Interface swaps in a minibinder against ribosomal protein mL49

The starting design was a helical minibinder of 63 residues, modelled with its second and third helices against the strands and adjoining loops of large ribosomal subunit protein mL49 from Cypriniformes. All structures and effects were computed, and none was measured in the laboratory.

Target sequence: MNYIVTPPSLPYMIRRSRMHNVPVYSDIKHGNQHSTLLRKVEGDIWALNKDVKEFLLGLLGKEPPTQVNEVTGTIRIKGQFDKELKDWLLKKGF

Starting binder sequence: GESEEEFERRMIRLIRRALRRGDIREAERYIDESEESGNRRAFLRAFDYYERRAREVERRRRQ

Predicted structure:
Amino acid sequence: MNYIVTPPSLPYMIRRSRMHNVPVYSDIKHGNQHSTLLRKVEGDIWALNKDVKEFLLGLLGKEPPTQVNEVTGTIRIKGQFDKELKDWLLKKGF
Amino acid sequence: GESEEEFERRMIRLIRRALRRGDIREAERYIDESEESGNRRAFLRAFDYYERRAREVERRRRQ
């Protein structure tokens, strides 16, 4: 069994799936509208959204648009960043 | 057995039924089932439906 440990200084948590996958998915709508879906967010989802935008600003030189859904515990990011976000989350200890 | 398309339709039907009852947690369990199935198309389509409808359900409950 693997223990899920959140860093003490973060106000949010991300649950992994039962297969231990980080829940980040690439999505394409209308054949050309790429988005990245981050789900299973617990705690302060707006703090996570801020950290995600700061990370992507550093990576891309600009902040991509994001949508937060507090009801579903998800963040949707315009563009395809599933690999980068997975790596970033793993480095944070998720 | 059940085809990938039949699985997708079944998941969306179950999510819709749960959301009609206002049961967002039950709907999320079907999303989790779709996620674990490996049928990525069914998961993403079911999630799109869930995402849109769950927000509407919660909005109505606040009123």

Helix 2 of the binder presented an acidic face to basic target loops. Its Glu28, Asp32 and Glu35 formed salt bridges with target Arg39, Glu35 also engaged target Tyr25 and Lys40, and Glu36 hydrogen-bonded to the backbone of target Arg18. On helix 3, Phe43, Leu44 and Phe47 lay against the target's strands, while Asp48 paired with target Lys29 and Arg76, and Glu51 with the same Arg76.

Mutant 1. E51S was predicted to bind worse than the starting design. Binder Glu51 had formed a salt bridge with target Arg76, whereas serine made a backbone hydrogen bond to target Asn69. That bond probably did not make up for the lost charge pair, and the swap was dropped.

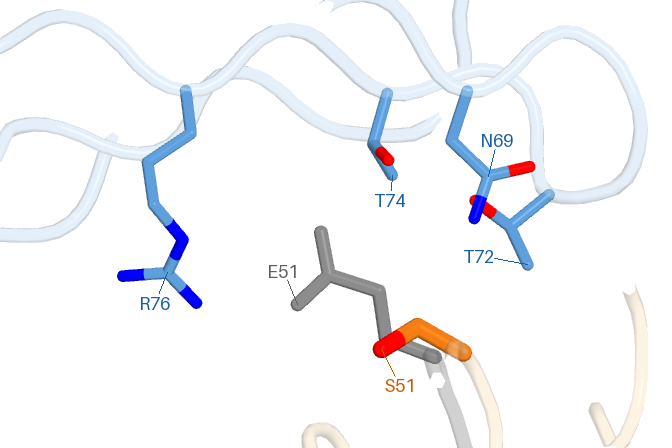
E51S is shown with the old side chain in gray, the new one in orange, and target Asn69, Thr72, Thr74 and Arg76 in blue. In every panel, a dashed line is a polar contact in that particular model; the text follows the consensus of the predictions, so the two can differ.

Mutant 2. With E36D+E51S, predicted affinity fell. Binder Asp36 packed against target Arg18 and formed a salt bridge with it, replacing the glutamate's hydrogen bond to the backbone. Binder Ser51 again gave up the bridge to target Arg76, and since E51S had been unfavorable alone, it was a plausible source of the decline.

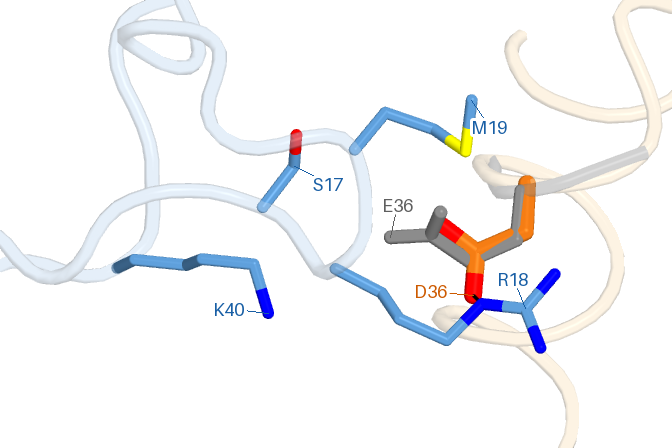
E36D is shown beside target Ser17, Arg18, Met19 and Lys40.

Mutant 3. The predicted effect of E36K was negative. The binder's new lysine rested against target Met19 and lacked the hydrogen bond to the backbone of target Arg18. A positive side chain may have been unwelcome so near the target's Arg18 and Lys40.

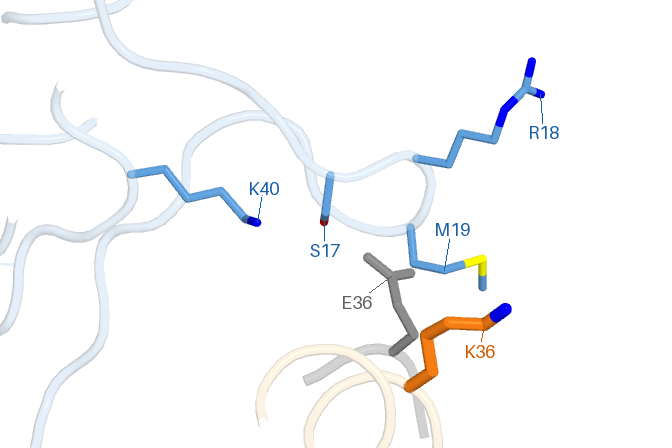
E36K is shown with target Ser17, Arg18, Met19 and Lys40.

Mutant 4. L44Q was predicted to bind far worse. Glutamine packed against target Asp27 just as binder Leu44 had, so the direct contact did not explain the size of the loss. Elsewhere, binder Arg25 came close to the like-charged target Arg15. Leucine may simply have suited this spot on the strand better than a polar, flexible side chain.

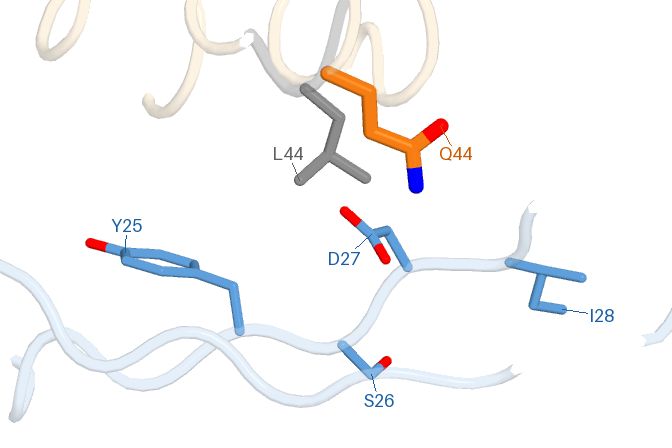
L44Q is shown against target Tyr25, Ser26, Asp27 and Ile28.

Mutant 5. R40S+F43S was much less likely to bind, by the model. Binder Arg40 had hydrogen-bonded to the backbone of target Ser26, and binder Phe43 had packed against target Tyr25 and Arg39. The mutant could not be placed reliably on the target. Two small serines presumably removed too much contact surface, although their separate effects were unknown.

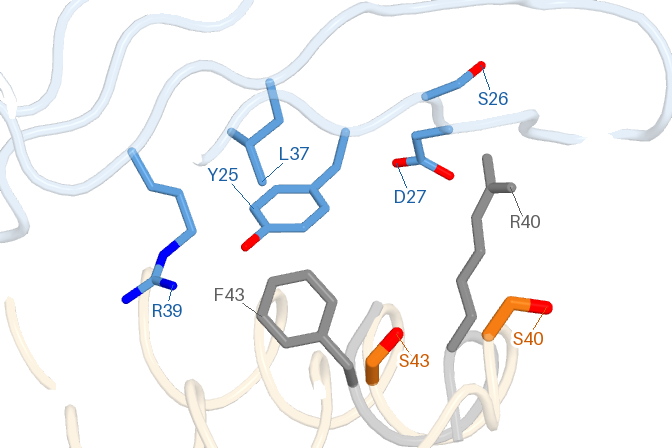
R40S+F43S is shown with target Tyr25, Ser26, Asp27, Leu37 and Arg39.

Mutant 6. Predicted affinity fell sharply with D32W. Binder Asp32 had formed a salt bridge with target Arg39, whereas tryptophan only grazed that residue and target Lys40. Binder Glu28 and Glu35 also lost their respective bridges to those two residues. The bulky, neutral ring appeared to disrupt the charge network while adding little packing of its own.

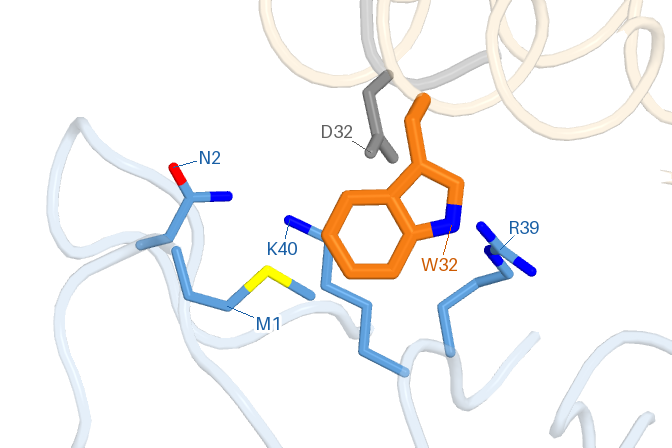
D32W is shown near target Met1, Asn2, Arg39 and Lys40.

Mutant 7. F47H was predicted to bind better and replaced the starting design as the running best. Histidine kept the phenylalanine's packing against target Leu37 and Thr74 and also reached target Arg39. A smaller, polar ring may have suited this partly polar surface. Other contacts shifted too, with binder Glu36 gaining a bridge to target Arg18 and binder Asp48 losing one to target Arg76, so the mechanism was uncertain.

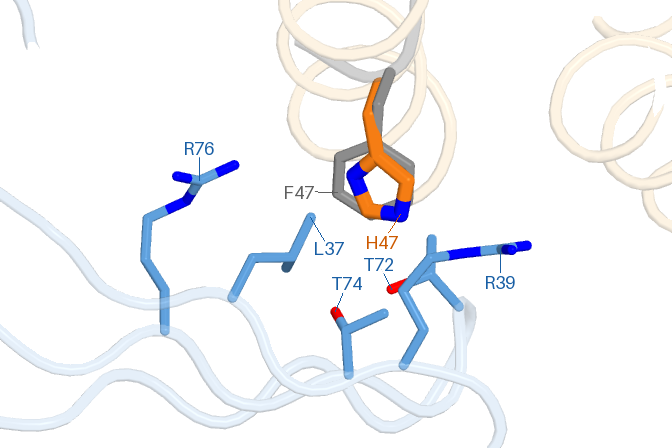
F47H is shown among target Leu37, Arg39, Thr72, Thr74 and Arg76.

Mutant 8. F43N had a strongly negative predicted effect against the new running best. Asparagine still touched target Tyr25 and added a hydrogen bond to it, but lacked the phenylalanine's packing against target Arg39. Binder His47 also lost contact with target Leu37. The site seemed to need a broad nonpolar surface more than a hydrogen bond.

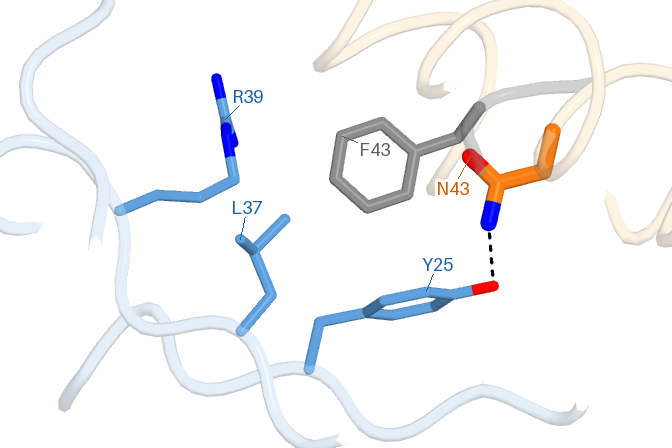
F43N is shown with target Tyr25, Leu37 and Arg39.

Mutant 9. E35V left predicted affinity about unchanged and was not kept. Valine preserved the packing of binder Glu35 against target Tyr25, without its hydrogen bond to that residue or its salt bridge to target Arg39. Those polar contacts appeared dispensable, perhaps helped by new packing between binder Ile31 and target Arg39.

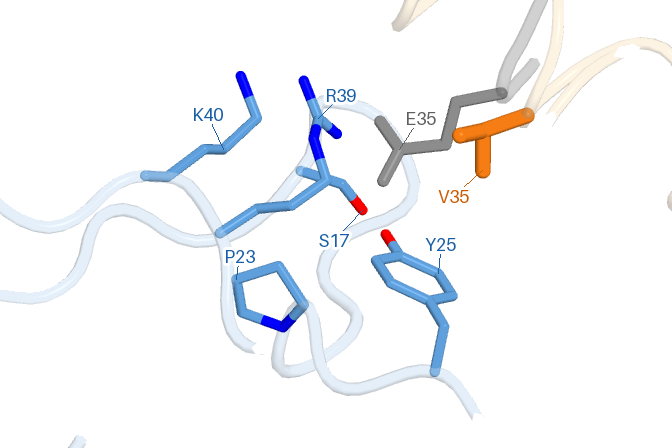
E35V is shown beside target Pro23, Tyr25, Arg39 and Lys40.

Mutant 10. R40P+H47F was predicted to bind far worse. Binder Arg40 had only brushed target Tyr25 and Ser26 in the running best, and proline made no lasting contact. The restored binder Phe47 touched the same target residues as histidine. The contacts explained little, but proline may have distorted helix 3, and the second swap undid an earlier gain.

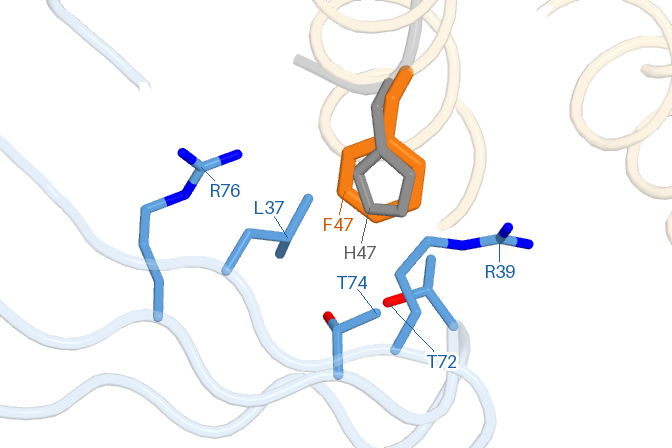
H47F is shown among target Leu37, Arg39, Thr72, Thr74 and Arg76.

Mutant 11. For R40P+H47Y, predicted affinity also fell steeply. Binder Tyr47 retained the ring's packing and added hydrogen bonds to target Thr72 and Thr74, while binder Glu51 lost its backbone hydrogen bond to target Asn69. Binder Pro40 again had no stable partner. The proline shared with the previous mutant was a likely cause, although it was never tested alone.

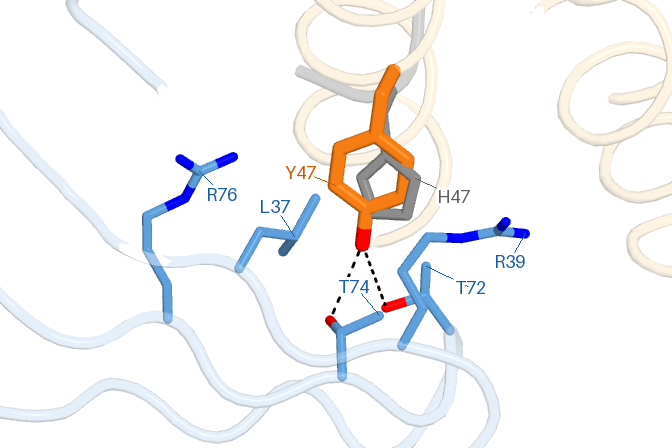
H47Y is shown with target Leu37, Arg39, Thr72, Thr74 and Arg76.

Mutant 12. E35Q+D48E was much less likely to bind, by the model, and gave no dependable arrangement of the complex. Binder Glu35 had bridged to target Arg39, and binder Asp48 to target Lys29. Because valine had been tolerated at position 35, losing that charge seemed an insufficient explanation. The polar glutamine, the longer acid at 48, or both could have been responsible.

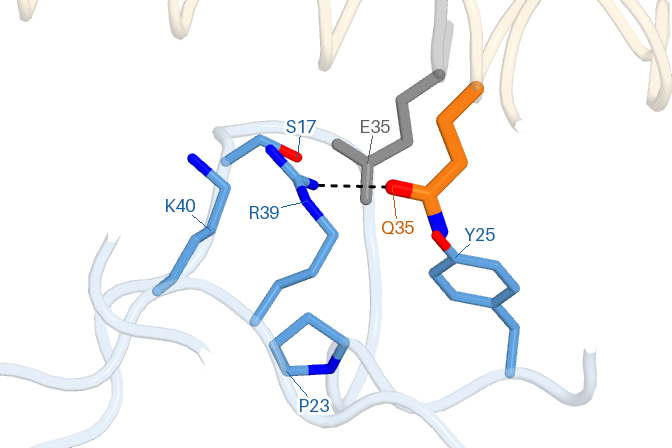
E35Q is shown near target Pro23, Tyr25, Arg39 and Lys40.

Mutant 13. Predicted affinity rose with E35I+N39F, and both swaps were carried forward. Binder Ile35 kept the packing against target Tyr25 without the glutamate's polar bonds, while binder loop position 39 made no consistent target contact before or after. Binder Arg40 regained its hydrogen bond to the backbone of target Ser26, and binder Asp48 its bridge to target Arg76. Isoleucine plausibly suited the tyrosine ring, but neither swap could be credited alone.

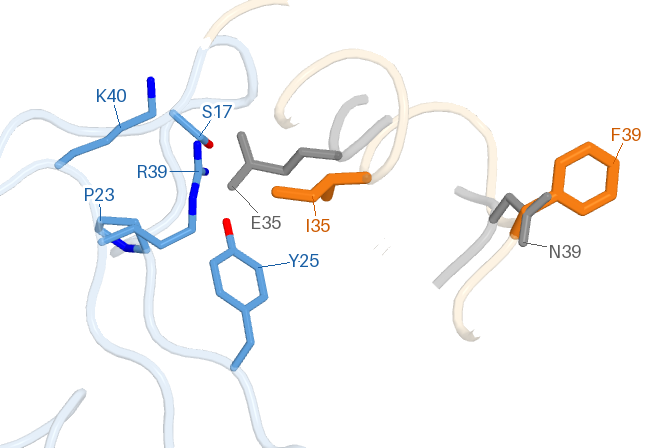
E35I+N39F is shown with target Pro23, Tyr25, Arg39 and Lys40.

Mutant 14. I35A was predicted to bind worse. Where binder Ile35 had packed against target Tyr25, alanine scarcely reached that ring or target Arg39, and binder Glu28 lost a salt bridge to target Lys40. This suggested that a nonpolar residue at position 35 needed enough bulk to meet the tyrosine.

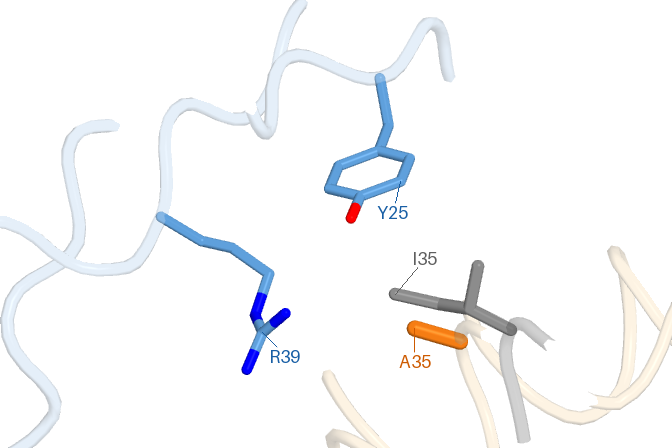
I35A is shown beside target Tyr25 and Arg39.

Mutant 15. The predicted effect of E36D+Y50W was roughly neutral, and the running best stood. The shorter binder Asp36 lost the glutamate's salt bridge to target Arg18 and its packing against target Met19. Binder Trp50 lay against target Thr72, as tyrosine had. Either both swaps mattered little or their effects offset each other.

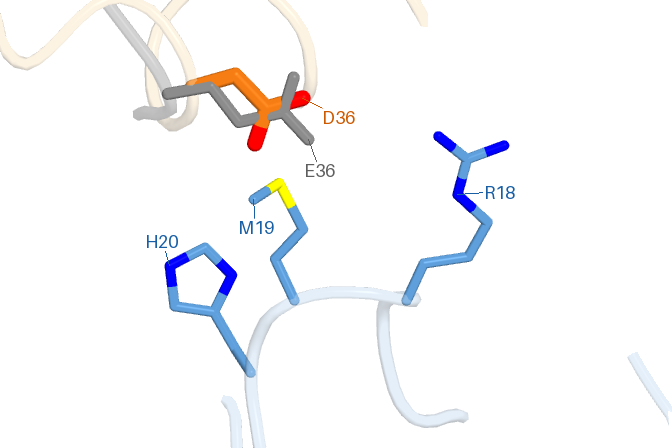
E36D is shown with target Arg18, Met19 and His20.

Mutant 16. E33D+R55Q was predicted to bind better and became the running best. Binder Glu33 had made only marginal contact with target Arg18, whereas Asp33 formed a salt bridge with it, as did the neighboring binder Asp32. Binder Gln55 packed against target Asn69, which the arginine had merely skimmed. Either the added charge pairing or the closer fit could have produced the gain.

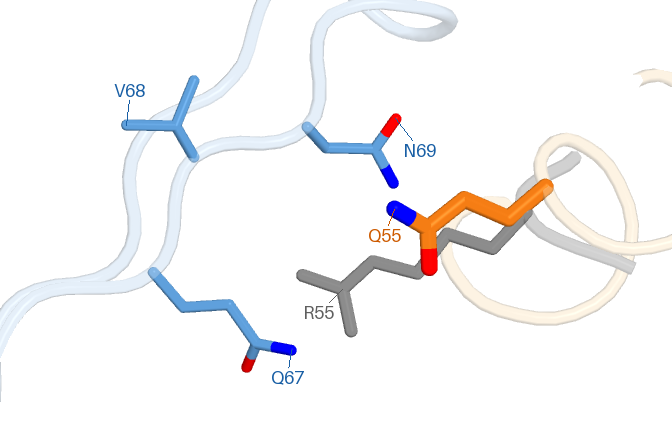
R55Q is shown against target Gln67, Val68 and Asn69.

Mutant 17. E28Y+H47Y was far less likely to bind, by the model. Binder Glu28 had bridged to target Arg15 and Lys40, and binder His47 had packed against target Leu37 and Thr74. The mutant's position was too uncertain for new contacts to be assigned. Removing an acid from the basic loops may have been costly, but the larger ring at 47 could also have contributed.

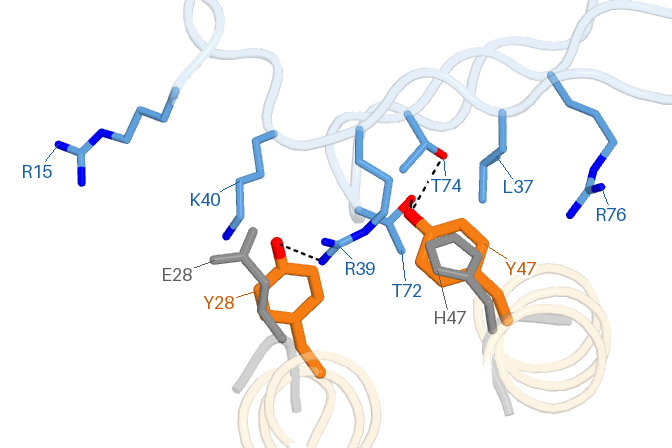
E28Y+H47Y is shown with target Arg15, Leu37, Arg39, Lys40 and Thr74.

Mutant 18. With R29N+L44F, predicted affinity fell. Binder position 29 stayed in faint contact with target Arg18. Binder Phe44 spread across target Tyr25, Ser26 and Asp27, where leucine had met only Asp27, but binder Arg40 lost a hydrogen bond to target Ser26. The larger ring may have crowded that arginine, although an effect of R29N could not be excluded.

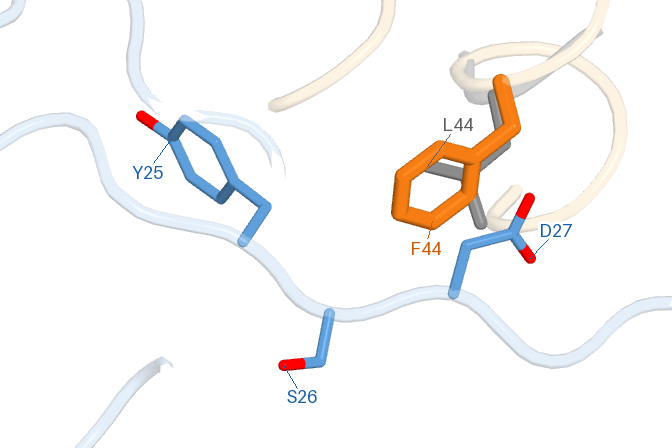
L44F is shown against target Tyr25, Ser26 and Asp27.

Mutant 19. H47M+E51Y had a large negative predicted effect. Binder Met47 leaned on target Arg39 instead of the histidine's partners, target Leu37 and Thr74. Binder Tyr51 packed against target Asn69 and Thr74 but could not keep the salt bridge to target Arg76. As with E51S, the missing acid probably mattered, though its share of the loss was unresolved.

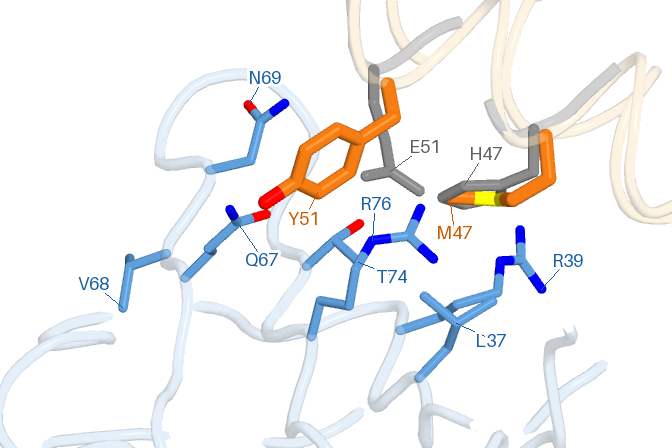
H47M+E51Y is shown with target Leu37, Arg39, Asn69, Thr74 and Arg76.

The best design overall was mutant 16, which carried E33D+E35I+N39F+F47H+R55Q. It was predicted to bind far better than the starting design, and its interface was modelled with confidence.

Final binder sequence: GESEEEFERRMIRLIRRALRRGDIREAERYIDDSIESGFRRAFLRAHDYYERRAQEVERRRRQ

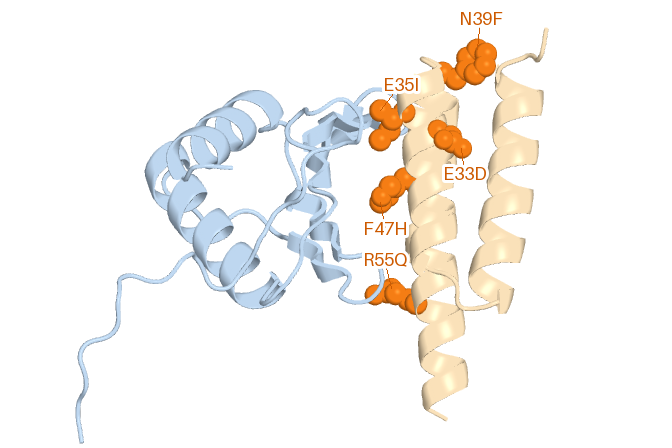
The whole final complex is shown with the target in pale blue, the binder in pale orange, and the side chains that differ from the start as orange spheres.

The predictions favored a binder with acids facing the target's basic residues. On helix 2, Glu28, Asp32, Asp33 and Glu36 collectively engaged target Arg15, Arg18, Arg39 and Lys40. On helix 3, Asp48 and Glu51 paired with target Arg76, and Asp48 also with target Lys29. Between these charged regions, the favored binder residues were a sizeable aliphatic side chain at 35 and phenylalanine at 43 against target Tyr25, leucine at 44 against target Asp27, and histidine at 47 against target Leu37 and Thr74. Binder Arg40 added hydrogen bonding to target Ser26, and binder Gln55 packed against target Asn69.

Among binder positions, the predictions argued against tryptophan at 32, a positive charge at 36, a very small residue at 35, polar amides at 43 or 44, and loss of the acid at 51. Paired swaps gave less direct warnings against proline at 40 and tyrosine in place of the acid at 28. An added hydrogen bond or a larger ring did not by itself signal higher predicted affinity, particularly when existing packing or charge pairs were lost.